Editing a nanobody against a DUF982 domain protein

The starting design was a nanobody set against a largely helical face of a DUF982 domain-containing protein from Hyphomicrobiales. All structures, and all verdicts on whether binding rose, fell or held, were computed rather than measured.

Target: MMDNKPFETPVVVELGHVGKYRQIRSAQEAAECLMTVWPLNRGPRHRDALDTCLKVLEGYRSTADARRALIEAARESEVLVPDDRLSDDRLH

Starting nanobody: EVQVVESGGGLVQPGGSLRLSCAASGFTFSGGGIYLGWYRQAPGNQHERVAIIFSSGSTYYPDSVKGRFTISRDNAKNTGYLQMNSLKSEDTAVYYCAAYRVGRGIYSYWGQGTQVTVSS

A model of the two together, with the target as the first chain:
């Protein structure tokens, strides 16, 4: 059964307050975020991500699948912090 | 000697209620890292997830049961519960409890199931 290893790279999201970043490191953390603190502007990618994360925890999907689905849900809700925003001229 | 055992199934009329229990032995719910799921299976179908509760208290329900079913846990009694209200004929199934222990991997412990029949 299931692989509980962390995501290869955390997914960074901006949840709650502006500029408040959170690193999501596993399918379990992702499922809990999707269920508890996710923004109201959610849609089908949120449902897909939660289902995928639960399937990882149930042993049916890979952590890579959950990470990819979480990114799409974060993009849909406009909370994804992409790598270029973290490393580029957004610092100024 | 780790196991979970369901109880509380039975025959009930549409609109009725049942409360299922999931008693664990050989491990404790305390300390985190344990989450519980209730699943159901009607003849000829695959398992359907009907509720999850994490050690944090966060819960998940699919739309088919949201608002009618409530999962809970009593860590002191090593017991999980599924309160099922406003039951419909389509809720007829064998209901299974699964306890998941998260460590380096995820270990699952499944009960034998309890029959729930909703019929006039």
């Amino acid at each position: 059964m299931m692989d509980n290893k962390p995501f290869e790279t955390p997914v960074v999201v901006e949840l709650g307050h502006v500029g408040k970043y959170r690193q999501i490191r596993s399918a379990q953390e992702a499922a809990e975020c999707l269920m508890t603190v996710w923004p109201l502007n959610r849609g089908p990618r949120h449902r897909d991500a939660l289902d995928t994360c639960l399937k990882v925890l149930e042993g049916y999907r890979s952590t890579a699948d959950a990470r990819r689905a979480l990114i799409e849900a974060a993009r849909e809700s406009e909370v994804l912090v992409p790598d270029d925003r973290l490393s580029d001229d957004r610092l100024h | 000697e780790v196991q979970v055992v369901e109880s509380g199934g039975g025959l009930v009329q549409p609109g009725g209620s049942l409360r299922l229990s999931c008693a664990a032995s050989g491990f404790t719910f305390s300390g985190g890292g344990i989450y519980l799921g209730w699943y159901r299976q009607a003849p000829g179908n695959q398992h359907e997830r009907v509720a999850i509760i994490f050690s944090s208290g966060s819960t998940y329900y699919p739309d088919s049961v949201k608002g009618r079913f409530t999962i809970s846990r009593d860590n002191a009694k090593n017991t999980g519960y599924l309160q099922m209200n406003s039951l419909k004929s389509e809720d007829t199934a064998v209901y299974y409890c699964a306890a998941y222990r998260v460590g380096r991997g995820i270990y699952s412990y499944w009960g034998q199931g309890t029959q729930v029949t909703v019929s006039s």

Numbering runs sequentially along each chain, not by an antibody scheme. The binder's Tyr35 in CDR1 and Phe54 and Tyr60 in CDR2 covered a hydrophobic patch formed by target Met35, Leu50, Leu54 and Leu57. From the framework, Arg49 formed salt bridges with target Asp51 and Glu58, Asp63 paired with target Arg47, and Tyr39 hydrogen-bonded to target Glu58. CDR3 reached from target Leu57 and Glu58 to the N-terminal loop.

1. Tyr100 to Ile and Ser108 to Arg improved predicted binding, making this candidate the incumbent, the design to beat. Ile100 lay against target Glu58 as the tyrosine had. Ser108 had lacked a steady partner, whereas Arg108 hydrogen-bonded to the backbone of target Val56, Leu57 and Glu58. Arginine suits the exposed carbonyls at a helix end, which may explain the gain, though neither edit was tested alone.

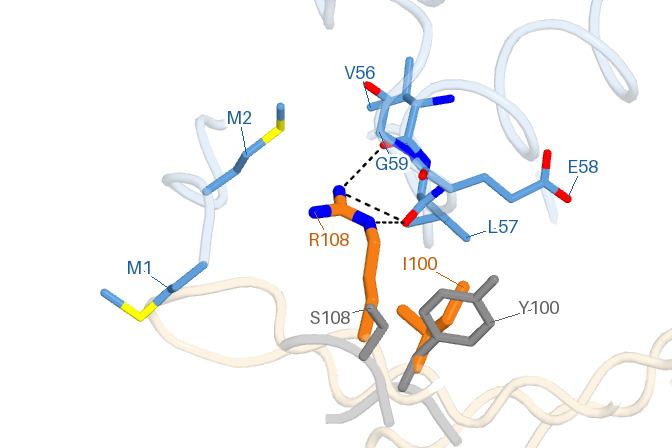
Ser108 to Arg and Tyr100 to Ile near target Val56 through Gly59, with old side chains gray, new ones orange and target residues blue. Throughout, dashed lines are the polar contacts of just the one model drawn; the text counts only contacts that most of the models share.

2. Ser58 to Leu, Val102 to Phe and Gly105 to Arg left predicted binding about unchanged. Leu58 settled onto target Met35 and Thr36, Phe102 reached target Leu57 as well as Gln28, and Arg105 only grazed the target's N-terminus. Binder Tyr35 and Phe54 lost touch with target Leu54, perhaps cancelling the gains. The incumbent stayed.

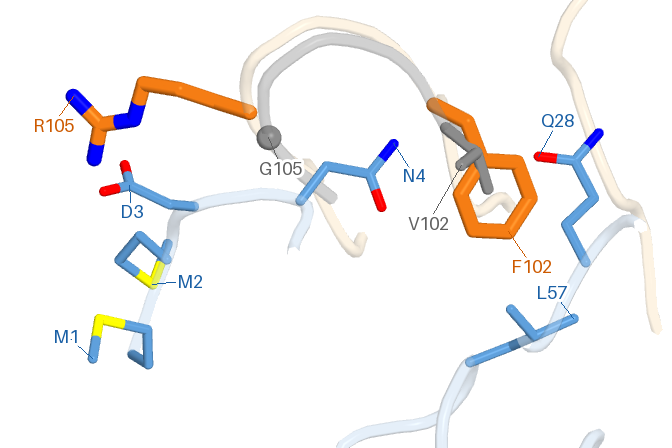
Val102 to Phe and Gly105 to Arg, with target Asn4, Gln28 and Leu57.

3. With Val102 to Arg and Ile106 to Arg, computed binding went down sharply. Val102 had rested on target Gln28, and Ile106 on target Asn4, with a backbone hydrogen bond to target Met2. Long, charged side chains may fit poorly here, but the candidate could not be placed reliably, so there were no new contacts to check.

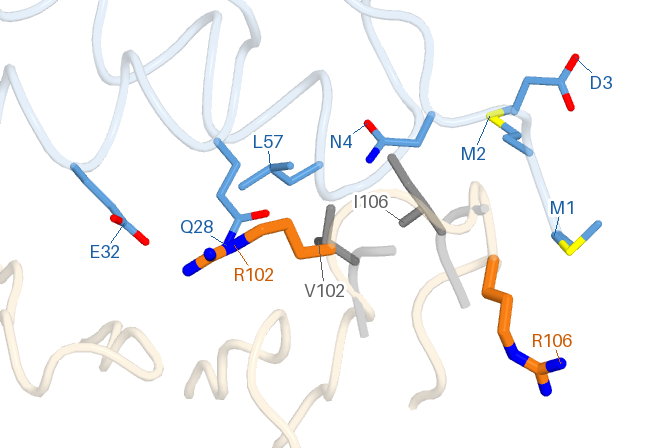
Ile106 to Arg and Val102 to Arg, laid onto the earlier pose, with target Met2, Asn4 and Gln28.

4. Ile52 to Trp, Gly103 to Gln and Ile106 to Met were predicted to be very damaging. Ile52 had sat just within reach of target Leu54, while Gly103 and Ile106 had engaged target Asn4. Crowding by tryptophan or loss of glycine's flexibility could be responsible, but the pose was again too uncertain to tell.

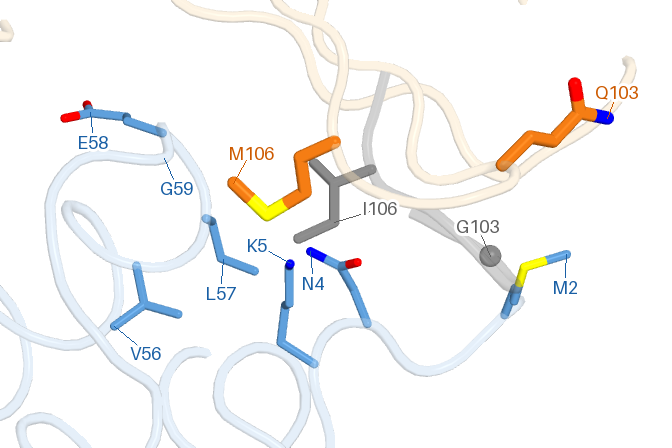
Ile106 to Met and Gly103 to Gln, with target Met2, Asn4 and Leu57.

5. Ser58 to Pro, Val102 to Phe and Gly105 to Arg improved the modelled interface and were kept. Pro58 pressed against target Met35 and Thr36, which serine had only brushed, while Phe102 stayed on target Gln28. Binder Ile52 now met target Leu54, and binder Ser56 hydrogen-bonded to target Glu32. Only proline in place of leucine separated this from candidate 2, so its rigid ring may have positioned CDR2 better in this background.

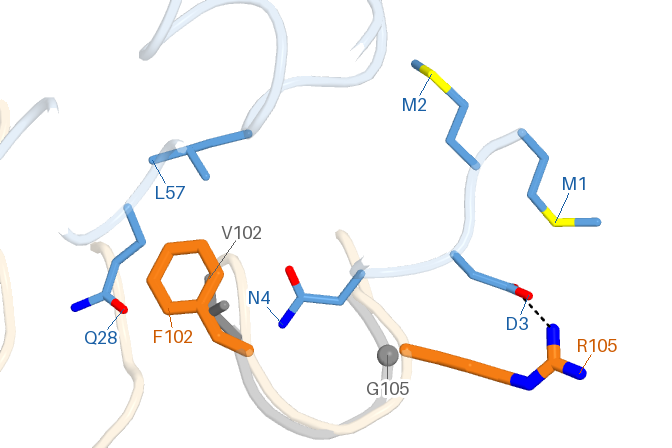
Val102 to Phe and Gly105 to Arg beside target Asp3, Asn4 and Gln28.

6. Gly31 to Ser, Arg104 to Gly and Ile106 to Thr were predicted to be tolerated, but were not adopted. Position 31 had no lasting contact either way. CDR3 lost its backbone hydrogen bonds to target Asn4, and Thr106 only skimmed that residue. New packing by Ile100 on target Leu57 and Phe102 on target Asn4 may have compensated.

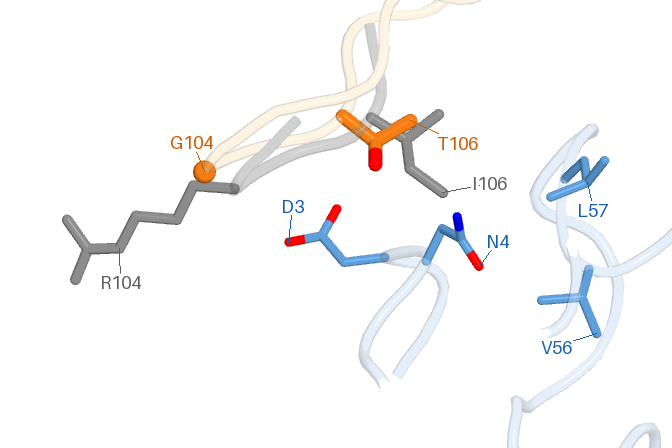
Ile106 to Thr and Arg104 to Gly, with target Asp3, Asn4 and Leu57.

7. The candidate with Gly103 to Ala, Arg104 to Gly and Arg108 to Ser was predicted to bind far more weakly. Ser108 kept none of arginine's hydrogen bonds to the target's helix end, and the backbone bonds to target Asn4 also went. Candidate 6 had shed the latter without apparent cost, which points to Arg108 as the main loss, although Ala103 may have contributed.

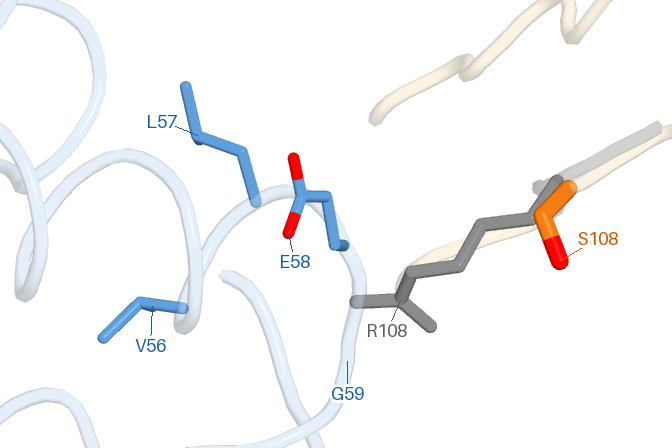
Arg108 to Ser, with target Val56 through Gly59.

8. After Gly33 to Asn, Tyr35 to Phe and Tyr60 to Asp, computed binding went up, giving a new incumbent. Asp60 traded the ring's contact with target Met35 for a salt bridge to target Arg47, despite sitting near the like-charged target Asp51. Phe35 lost the hydrogen bond to target Glu58 but still covered target Leu54 and Leu57, and Asn33 scarcely reached target Gln28. The salt bridge is a plausible cause, but was not isolated.

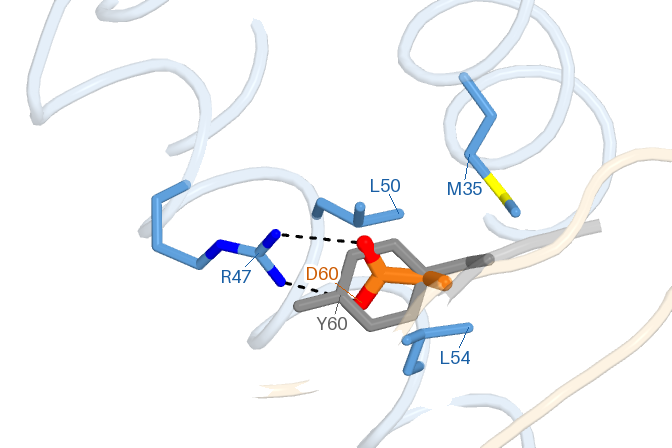
Binder Tyr60 to Asp, with target Met35, Arg47, Leu50 and Leu54.

9. Phe35 to Tyr, Phe102 to His and Arg108 to Lys greatly reduced predicted binding. Tyr35 lost target Leu54, while His102 kept its packing and added a hydrogen bond to target Gln28. Lys108 held the backbone of target Glu58 but released Val56 and Leu57. Lysine's single amine cannot span carbonyls as broadly as arginine's guanidinium, probably part of the problem.

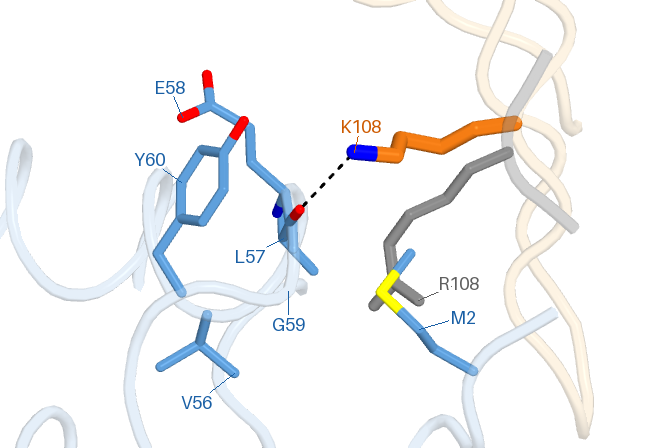
Arg108 to Lys, with target Met2 and Val56 through Tyr60.

10. With Ile34 to Ala, Pro58 to Leu and Ile106 to Ser, the nanobody was predicted to bind more tightly, and all three were carried forward. Where Ile106 had engaged target Met2 and Asn4, Ser106 hydrogen-bonded to target Lys5 and the backbone of target Leu57, suggesting that a small hydroxyl suits this spot. Leu58 kept proline's partners, and position 34 still had none. The backbones of binder Gly32 and Tyr61 also gained bonds to target Gln28 and Arg47, respectively.

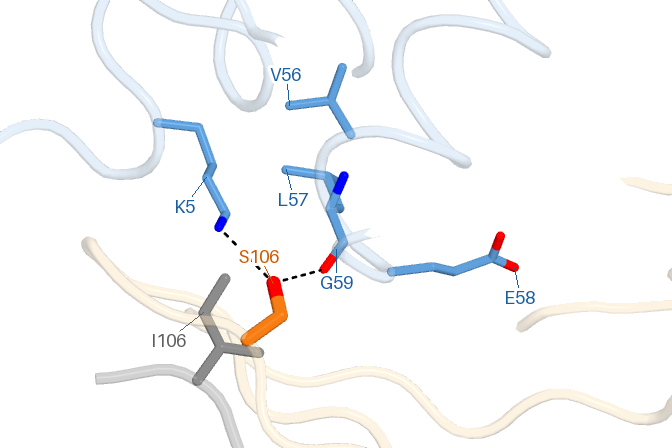
Ile106 to Ser, the old binder laid onto the new pose, with target Lys5 and Leu57.

11. Asp60 to Tyr, Ile100 to Val and Ser106 to Thr made little difference to computed binding, so the incumbent stood. Binder Tyr60 exchanged the salt bridge for packing on target Met35, Leu50 and Leu54, possibly an even trade. The shorter Val100 lost target Glu58, but Thr106 lay against it while retaining serine's hydrogen bonds.

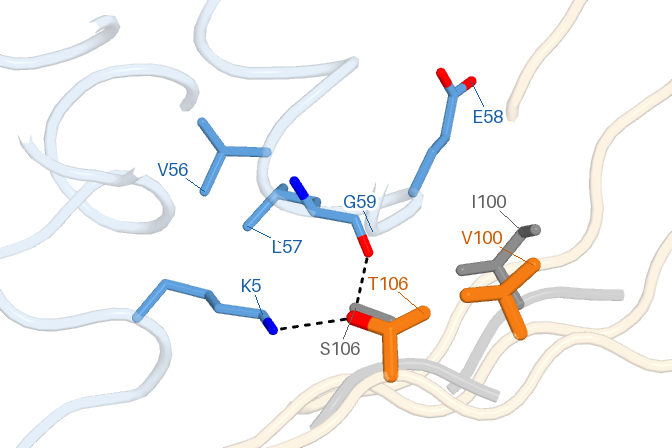
Ser106 to Thr and Ile100 to Val, with target Lys5, Leu57 and Glu58.

12. With Asn33 to Tyr, Tyr61 to Asn and Ser106 to Thr, the modelled interface deteriorated. Tyr33 gained contacts with target Asn4 and Gln28, and Asn61 preserved the backbone bond to target Arg47. Thr106 missed the backbone of target Leu57 this time, but threonine had just been tolerated, so the contacts offer no clear explanation.

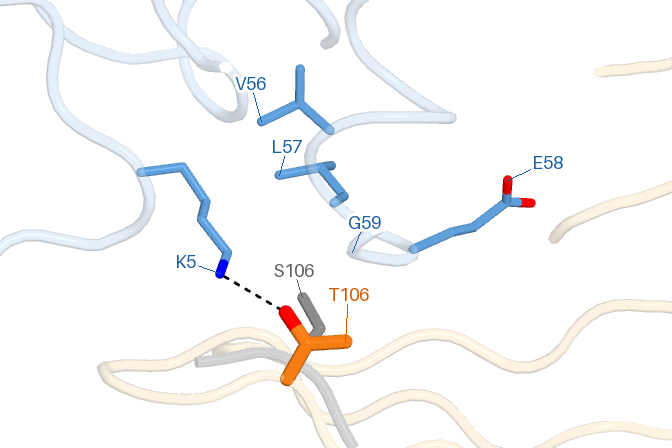
Ser106 to Thr, with target Lys5 and Val56 through Gly59.

13. Tyr61 to Glu, Ile100 to Trp and Arg108 to Leu were predicted to be damaging. The pose shifted, Glu61 lost target Arg47, and Trp100 hydrogen-bonded to the backbone of target Leu57. Leu108 lay on target Met2, unable to replace arginine's hydrogen bonds to the target's Glu58 backbone and Tyr60. That fits a need for arginine, though tryptophan's bulk may also have displaced the binder.

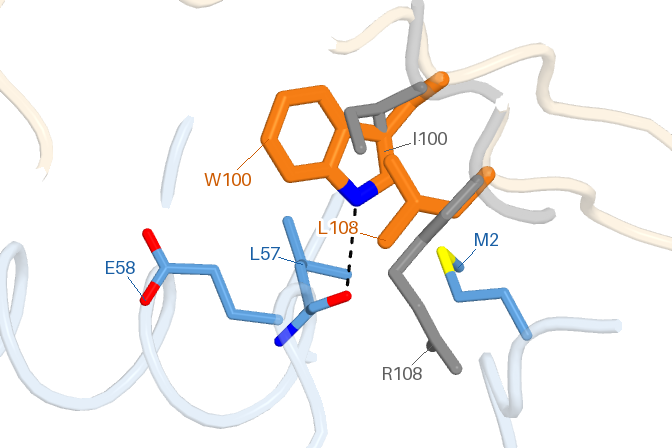
Arg108 to Leu and Ile100 to Trp, the old binder laid onto the new pose, with target Met2, Leu57 and Glu58.

14. Leu58 to Ser, Asp60 to Tyr and Phe102 to Tyr reduced predicted binding. Ser58 left target Met35 and Thr36 for a hydrogen bond to target Glu32, binder Tyr60 again swapped the salt bridge for packing, and Tyr102 hydrogen-bonded to target Gln28. Since candidate 11 had accommodated Tyr60, losing leucine's hydrophobic cover is a likelier cause, with Tyr102 not excluded.

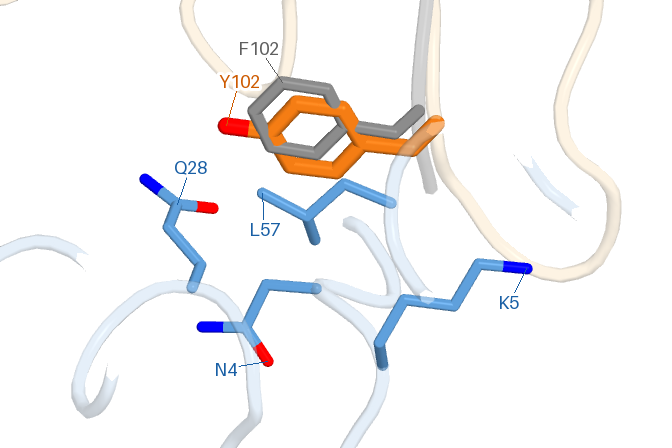
Phe102 to Tyr, with target Asn4, Gln28 and Leu57.

15. Phe35 to Leu and Gly103 to Asn left computed binding roughly level and were not kept. Leu35 made only glancing contact with target Leu57, where the ring had covered both it and Glu58. New hydrogen bonds, from the Asn103 backbone to target Lys5 and from Ser106 to target Gly59, may have made up the difference.

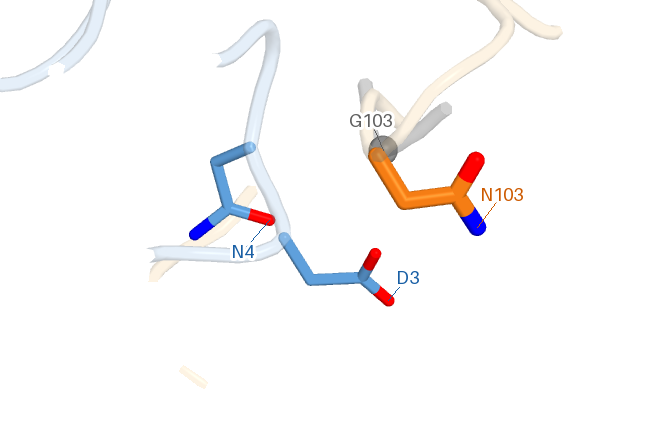
Gly103 to Asn, with target Asp3 and Asn4.

16. After Leu58 to Ser, Asp60 to Tyr and Ser106 to Ile, predicted binding fell steeply. The binder moved, Ser58 hardly reached target Met35 and Thr36, and position 60 lost its salt bridge. Ile106 returned to target Asn4, giving up the bonds to target Lys5 and Leu57. Candidate 14 shared the first two edits and suffered less, which suggests the hydroxyl at 106 mattered, although the two also differed at 102.

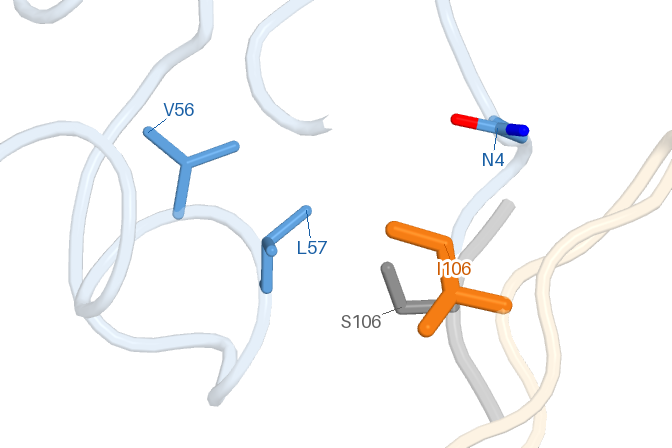
Ser106 to Ile, the old binder laid onto the new pose, with target Asn4, Val56 and Leu57.

17. Gly103 to Asp, Arg104 to Gln and Ser106 to Phe gave a candidate predicted to bind more weakly. The backbones at 103 and 104 now bonded to target Asn4, and the link from 104 to target Lys5 disappeared. Phe106 spread across the target's N-terminal loop and helix end but lacked serine's hydrogen bonds. Broader contact apparently did not repay the polar losses.

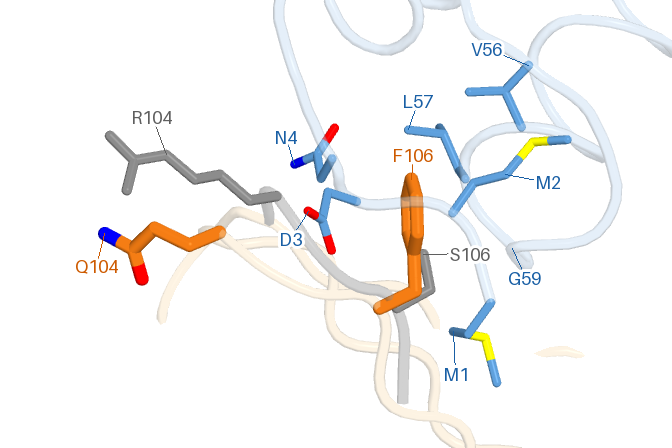
Ser106 to Phe and Arg104 to Gln, with target Met2, Asn4, Val56 and Leu57.

The best design overall was candidate 10, with predicted binding far better than at the start. It carried Asn33, Ala34, Phe35, Leu58, Asp60, Ile100, Phe102, Arg105, Ser106 and Arg108.

Final nanobody: EVQVVESGGGLVQPGGSLRLSCAASGFTFSGGNAFLGWYRQAPGNQHERVAIIFSSGLTDYPDSVKGRFTISRDNAKNTGYLQMNSLKSEDTAVYYCAAIRFGRRSYRYWGQGTQVTVSS

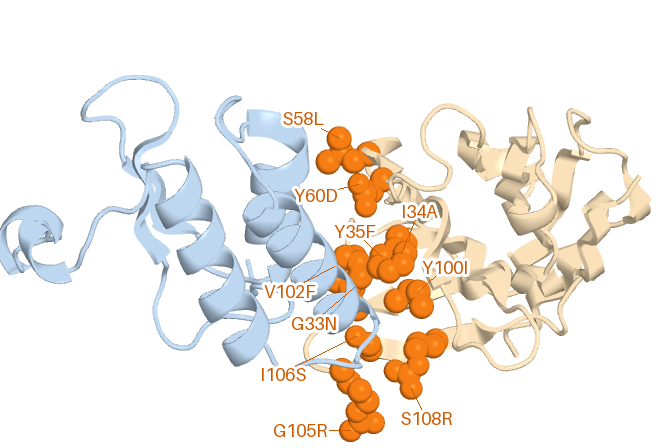
The final complex, with the target pale blue, the binder pale orange and side chains that differ from the start as orange spheres.

Because edits came in groups, the preferences at single positions are inferences. The predictions favor hydrogen-bond donors at the helix end around target Leu57 and Glu58: arginine at binder position 108, and serine or perhaps threonine at 106, which also reaches target Lys5. They favor hydrophobic side chains at binder positions 35, 52, 54, 58 and 102 over target Met35, Leu54 and Leu57, with leucine or proline at 58. Binder position 60 seems to accept either aspartate for target Arg47 or tyrosine for the hydrophobic patch. Framework Tyr39 and Arg49 engaged the target's acidic residues in both the starting and final designs, but were never varied.

The predictions argue against replacing binder Arg108, even with lysine, returning position 58 to serine, or putting a bulky side chain at 106.